# Shaping an antibody interface against a DNA polymerase V subunit

The target is the autoproteolytic subunit of translesion error-prone DNA polymerase V from Dadabacteria bacterium, possibly just one domain of it: MRVSEIGVLDPSYNISLPLAKVRIPCGTGFPSPADDYLEERLDLNKLLIKHPAATYYARAEGDSMTGAGIFPGDILIVDKAIDEIRDRVIVAWLNGEFLVKRYYIDNRLGKVYLVSENPKYYPQEITPEMDFMIWGVVTYNIHKL

The starting binder is an antibody Fv: VH: EVQLQESGPSLVKPSQTLSLTCSVTGDLIRHEPWSWIRKFPGNKLEYMGYIRSKTKAFYHPSLKSRISITRDTSKNQHYLQLSSVTTEDTATYYCANYNLKYWGEGTLVTVSA VL: DIVLTQSPATLSVTPGDSVSLSCRASQSVGTELHWYQQKSHESPRLLIKYVDILRSGIPSRFSGSGSGTDFTLSINSVETEDFGMYFCQQSLSQLYTFGGGTKLEIK

The predicted pose of the binder on its target:
């Protein structure tokens, strides 16, 4: 999966939205909205941007990460301050391109792989000849329905 | 558990080439960019540059004509060469990873006749 | 080059005091500013990345603030192990630069 766009987020722009807590009854009807269900407010910037100084967006292209729930055209929230990268979905620079993959270390073989979340694609081993850098960890995706 | 250790001569004569080795142990660091930094007498820190692949390096512009950073991933080692040294190159030399989270212990290199 | 100017050059305090160290950039670095501690005979140690994110294992008495060109490292109730040099560093450019340092010493 490739990245078609990278940009900065504006954390100073805040919009609080009602968060409804809904208990779905077994077997009958939808719960109706009521004042009791609108107890919280959600600011999406505060939800999505844990480290404003280090958080960017990227736009995904291709289908190699659909098994992780990331689809073509999704907006990815990318955090450069996260140090724990093992088994995380990352944005990486590889041989002239920004890619979205899962970072996997095979400790038995001492090898690093960029893994697709789609059975149509094979893992990419990272070798010393490759121009490789980890740019950031993907924390969320925004998928338009 | 990443550990870095600099090694090389502690005394170098003017006009010679300073050569240092960074030996790295711990988890899979051979795929990450690695940096060299030096600290002059008087506590001035200078970022010298990094290596990120066999052919991709960045160097401080003032050092570009004299510096080479290379690596041997089979040995998990990174190398600094600084040619045509003067007494102004006397410093403690450190290796570090790209985001400067892991540092070596540092090695003092004195340039004198 | 992006020049980082730290002040004061030396700060003499008694353990238990609270202090603030300043770092000023010659141009905006946004939030690409990081803080290091270097004790005598030790290597620099990353304390805070991206202005205000403490490295795991760093005591909560350390905190950072600022943006753009003006940044502050604060130490609430200085302890004896805190004495040493403090450096700021910018990563906006791949040519990283460091401040001149602030020496925190016992009064």

The heavy chain faces the target's Ile105, Val112 and the stretch from Ile126 to Met133, and reaches Asp83. The light chain lies against His51, Ala53, Ala54, Lys80, Ala81 and Asp83.

Antibody residues carry H: (heavy) or L: (light) and are numbered sequentially along each chain, while target residues have no prefix. Every structure and outcome here is computed, and none comes from an experiment. Each mutant is built on and compared with the current lead, initially the starting Fv.

## CDR-H1, CDR-H2 and CDR-L2

What does H:Arg30Ser + H:His31Trp + H:Arg52Glu + L:Ile53Val do?

Prediction: Binding is greatly reduced. In the lead, H:Arg30 grazes Gly110, H:His31 rests against Val112, Ile126, Thr127 and Phe132, H:Arg52 forms a salt bridge with Asp131, and L:Ile53 meets His51. The mutant cannot be placed reliably on the target. Glutamate could repel Asp131 and tryptophan could crowd the site, but no one change can be blamed.

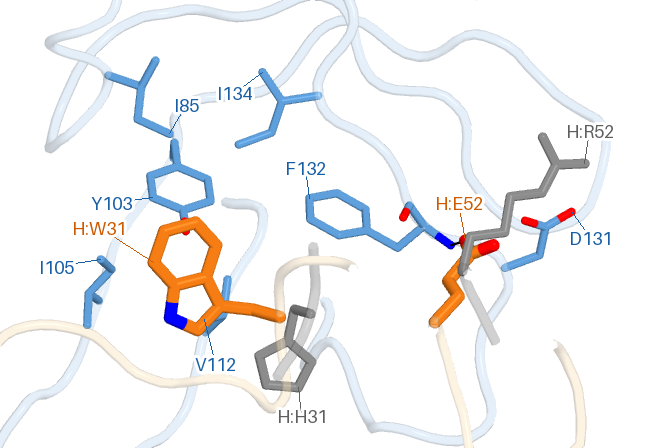
H:His31Trp and H:Arg52Glu near Val112, Asp131 and Phe132, with old side chains gray, new ones orange and target residues blue. The close-ups each come from a single predicted structure, whose polar contacts are dashed; some don't hold up in repeat predictions, and the text doesn't count them.

How does L:Tyr50Phe fare?

Prediction: The change is harmless but brings no gain, so tyrosine stays. Either CDR-L2 ring covers Ala53, Ala54, Lys80 and Ala81, suggesting that the hydroxyl contributes little.

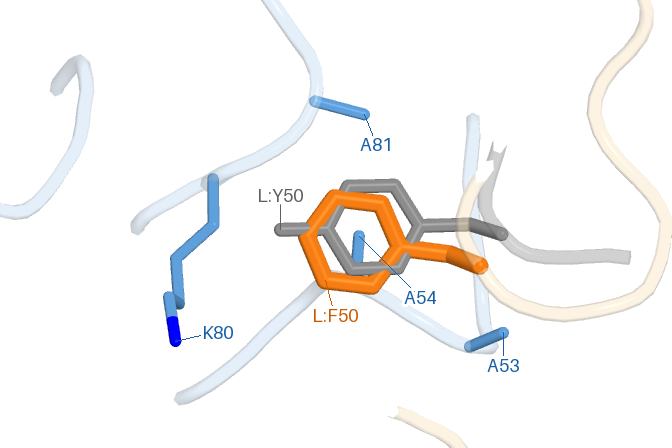
L:Tyr50Phe beside Ala53, Ala54, Lys80 and Ala81.

What follows from H:Ser53Arg?

Prediction: This mutant binds far more weakly. The CDR-H2 serine only brushes Pro128, Met130 and Asp131, yet arginine leaves no dependable model of the complex. A long side chain may not fit, even with an acidic partner nearby.

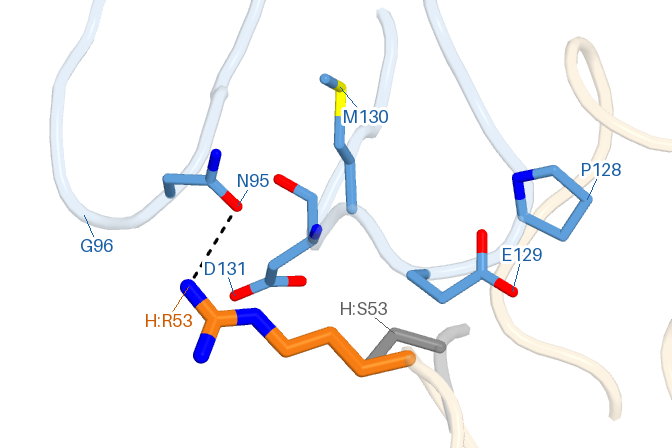
H:Ser53Arg with Pro128, Glu129, Met130 and Asp131.

## CDR-H1 and its surroundings

What happens with H:Arg30Ile?

Prediction: Binding is improved, and this mutant becomes the current lead. Where arginine skimmed Gly110, isoleucine settles against Val112, Ile126, Thr127 and Pro128. Its branched hydrocarbon probably suits this largely nonpolar patch. H:His31 gives up Val112, Ile126 and Thr127 and hydrogen-bonds to Tyr103, while framework H:Arg71 gains a hydrogen bond to the Pro128 backbone.

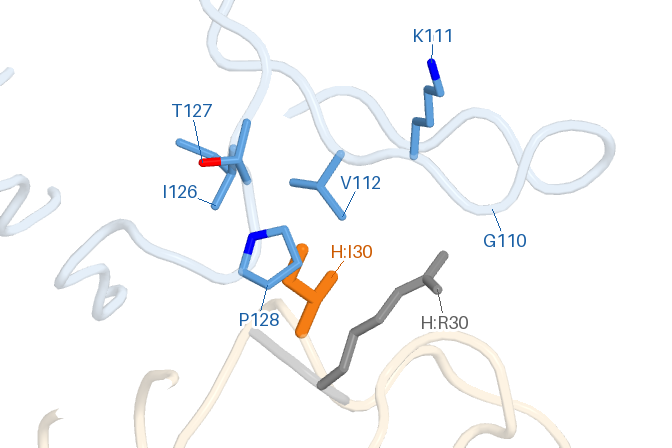
H:Arg30Ile among Gly110, Val112, Ile126, Thr127 and Pro128.

What is the effect of H:His31Ser?

Prediction: The change is helpful and is carried forward. Serine loses histidine's hydrogen bond and packing with Tyr103, making only glancing contact with Tyr103, Phe132 and Ile134. H:Leu28 picks up Lys111. These contacts do not readily explain the gain, though a smaller residue might ease crowding beside H:Ile30.

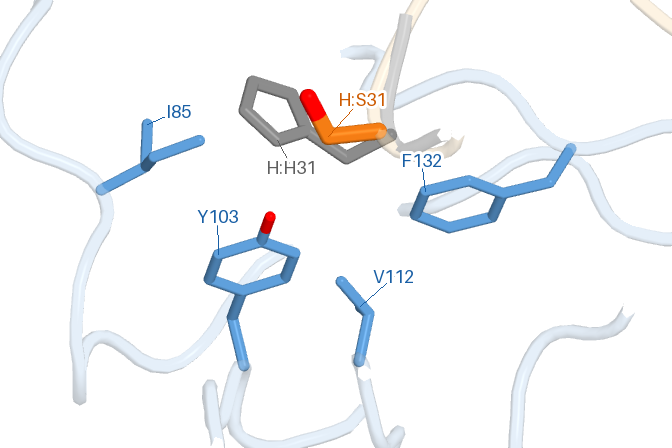
H:His31Ser near Tyr103, Val112 and Phe132.

What does H:Ile30Gly + H:Pro33Thr + H:Lys54Tyr + L:Ile53Leu produce?

Prediction: Binding is much weaker. The antibody sits differently, with position 30 off the nonpolar patch and position 33 off Met133. H:Tyr54 trades the Glu129 salt bridge for packing against Pro128, while L:Leu53 keeps His51. H:Leu28 and H:Arg71 also lose contacts. Lost nonpolar packing is a plausible cause, but the changes cannot be separated here.

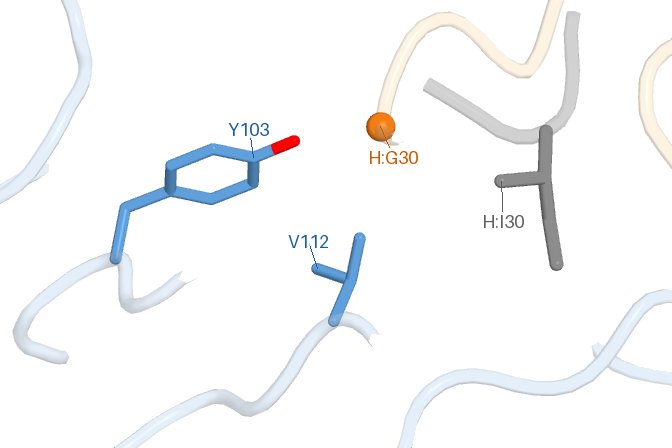
H:Ile30Gly near Tyr103 and Val112, with the old binder overlaid on the new pose.

How does H:Leu28Pro compare?

Prediction: Binding is essentially unchanged, and leucine is retained. Proline keeps Gly110 and Val112 and exchanges Lys111 for Ile105, so either nonpolar residue seems adequate. A new salt bridge from H:Asp27 to Arg86 brings no net benefit.

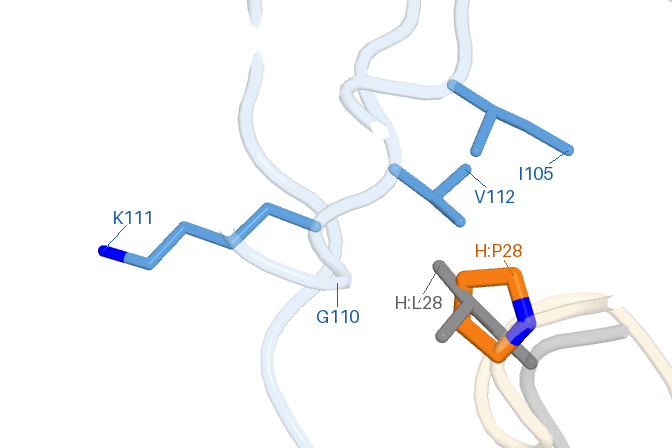
H:Leu28Pro with Ile105, Gly110, Lys111 and Val112.

What comes of H:Ile30Ser?

Prediction: The change is very harmful. Isoleucine's close fit gives way to faint contact with Val112, Ile126 and Phe132. Serine is probably too small and polar to cover the patch.

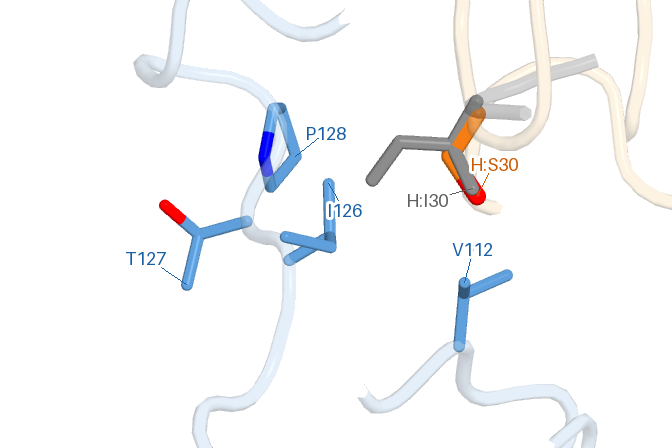
H:Ile30Ser facing Val112, Ile126, Thr127 and Pro128.

## The target surface from Gly110 to Met133

What does H:Lys54Ser do?

Prediction: The mutant binds about as well as the lead, which keeps its place. Serine loses the packing and salt bridge with Glu129 but preserves the backbone-to-backbone hydrogen bond with Pro128. The charge pair appears dispensable, perhaps because water competes for it.

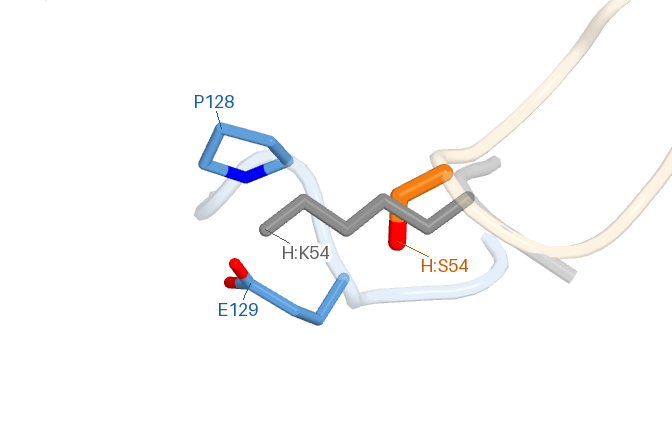
H:Lys54Ser beside Pro128 and Glu129.

What is the result of H:Ile30Arg?

Prediction: Binding drops sharply. Restoring arginine yields a hydrogen bond to the Gly110 backbone but abandons Val112, Ile126, Thr127 and Pro128. As with serine, a polar group seems a poor substitute for nonpolar packing.

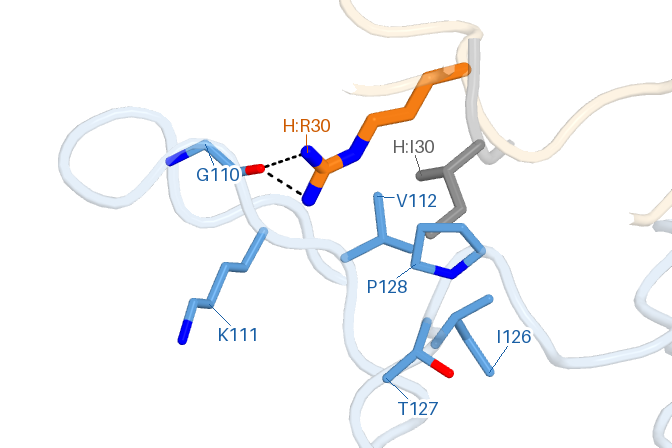
H:Ile30Arg with Gly110, Val112, Ile126 and Pro128.

How does H:Pro33Thr fare alone?

Prediction: It is harmful. The CDR-H1 proline lies against Met133, which threonine scarcely reaches. H:Tyr98 in CDR-H3 also loses Met133, and H:Lys54 loses its backbone bond to Pro128. Proline's rigid ring may hold the surrounding contacts in position, and new contacts from H:Leu28 and H:Lys56 do not compensate.

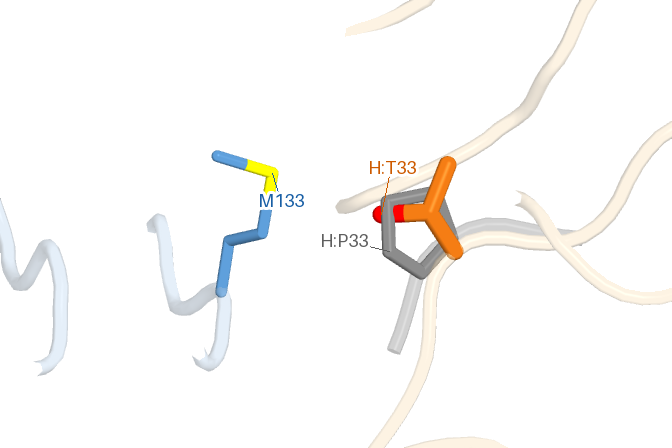
H:Pro33Thr next to Met133.

## The Lys80 region and the Pro128 loop

What happens with L:Tyr50Arg?

Prediction: Binding is severely reduced. Arginine keeps Ala53 and Ala54, loses Ala81 and brings positive charge close to Lys80. The salt bridge from L:Glu32 to Lys80 disappears, as does the hydrogen bond from L:Thr31 to the Ala53 backbone. Repulsion is a likely cause, consistent with neutral phenylalanine being tolerated.

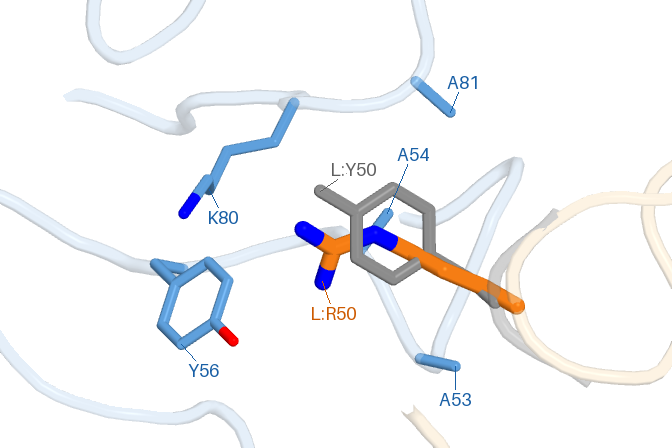
L:Tyr50Arg near Ala53, Ala54, Lys80 and Ala81.

What follows from H:Lys54Asn + H:Phe58Ile + L:Asp52Asn + L:Leu92Asn?

Prediction: This mutant binds more tightly and becomes the current lead. H:Asn54 gives up Glu129, keeps the backbone bond to Pro128 and now nestles against that proline. L:Asn52, like the aspartate, only skims Ala53. H:58 and L:92 make no lasting target contact before or after. The fit against Pro128 may help, but no single change can take the credit.

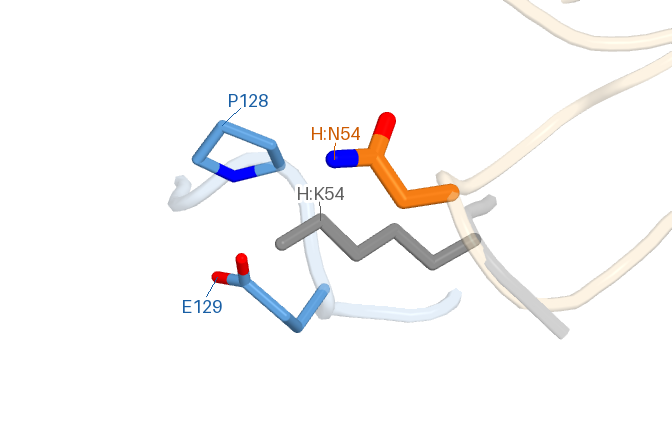
H:Lys54Asn beside Pro128 and Glu129.

What does H:Ser53Leu do?

Prediction: Binding is far weaker. Serine lightly contacts Pro128 through Asp131, whereas leucine presses against Pro128 and Phe132, and H:Ile30 loses Ile126, Thr127 and Pro128. Leucine appears to displace a more valuable neighbour. Together with the arginine result, this suggests that position 53 has little spare room.

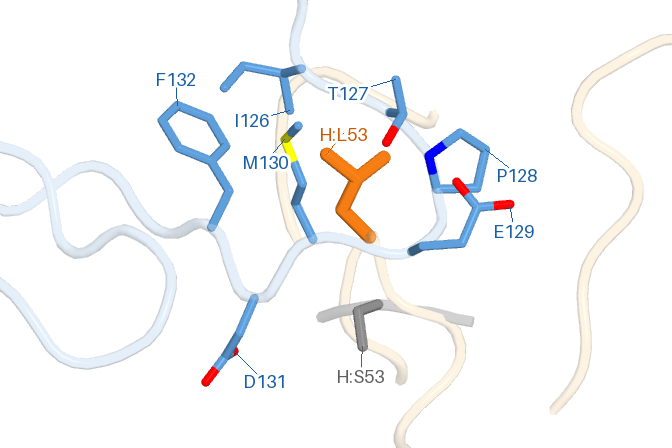
H:Ser53Leu among Ile126, Thr127, Pro128 and Phe132.

## What this target wants from a binder

The best design carries H:Arg30Ile + H:His31Ser + H:Lys54Asn + H:Phe58Ile + L:Asp52Asn + L:Leu92Asn. It is predicted to bind far more tightly than the starting Fv, with a confidently modelled interface.

Its sequence is: VH: EVQLQESGPSLVKPSQTLSLTCSVTGDLIISEPWSWIRKFPGNKLEYMGYIRSNTKAIYHPSLKSRISITRDTSKNQHYLQLSSVTTEDTATYYCANYNLKYWGEGTLVTVSA VL: DIVLTQSPATLSVTPGDSVSLSCRASQSVGTELHWYQQKSHESPRLLIKYVNILRSGIPSRFSGSGSGTDFTLSINSVETEDFGMYFCQQSNSQLYTFGGGTKLEIK

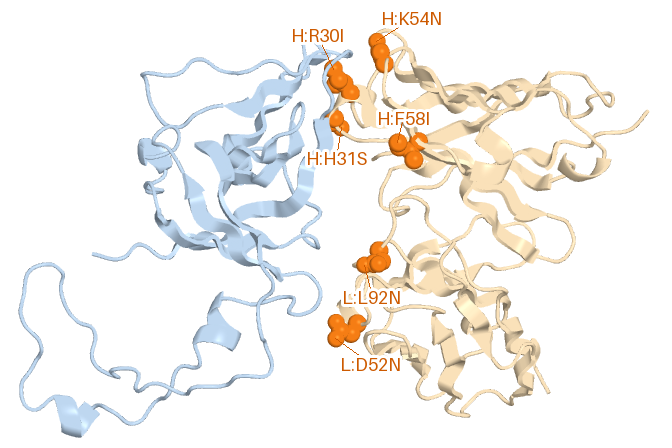
The whole final complex, with the target pale blue, the binder pale orange and side chains that differ from the start as orange spheres.

The predictions favor a branched nonpolar side chain at H:30, covering Val112, Ile126, Thr127 and Pro128, with small serines at H:31 and H:53. They favor proline at H:33 against Met133 and a neutral aromatic ring at L:50 over Ala53, Ala54 and Ala81. H:28 accepts leucine or proline, and H:54 needs no positive charge, keeping its backbone bond to Pro128 as serine or asparagine.

The modelled interface also retains salt bridges from H:Arg52 to Asp131, H:Lys101 and L:Lys49 to Asp83, and L:Glu32 to Lys80, although none of these residues was changed alone.

The predictions argue against small polar or charged residues at H:30, bulk at H:53, threonine at H:33, and positive charge at L:50 beside Lys80.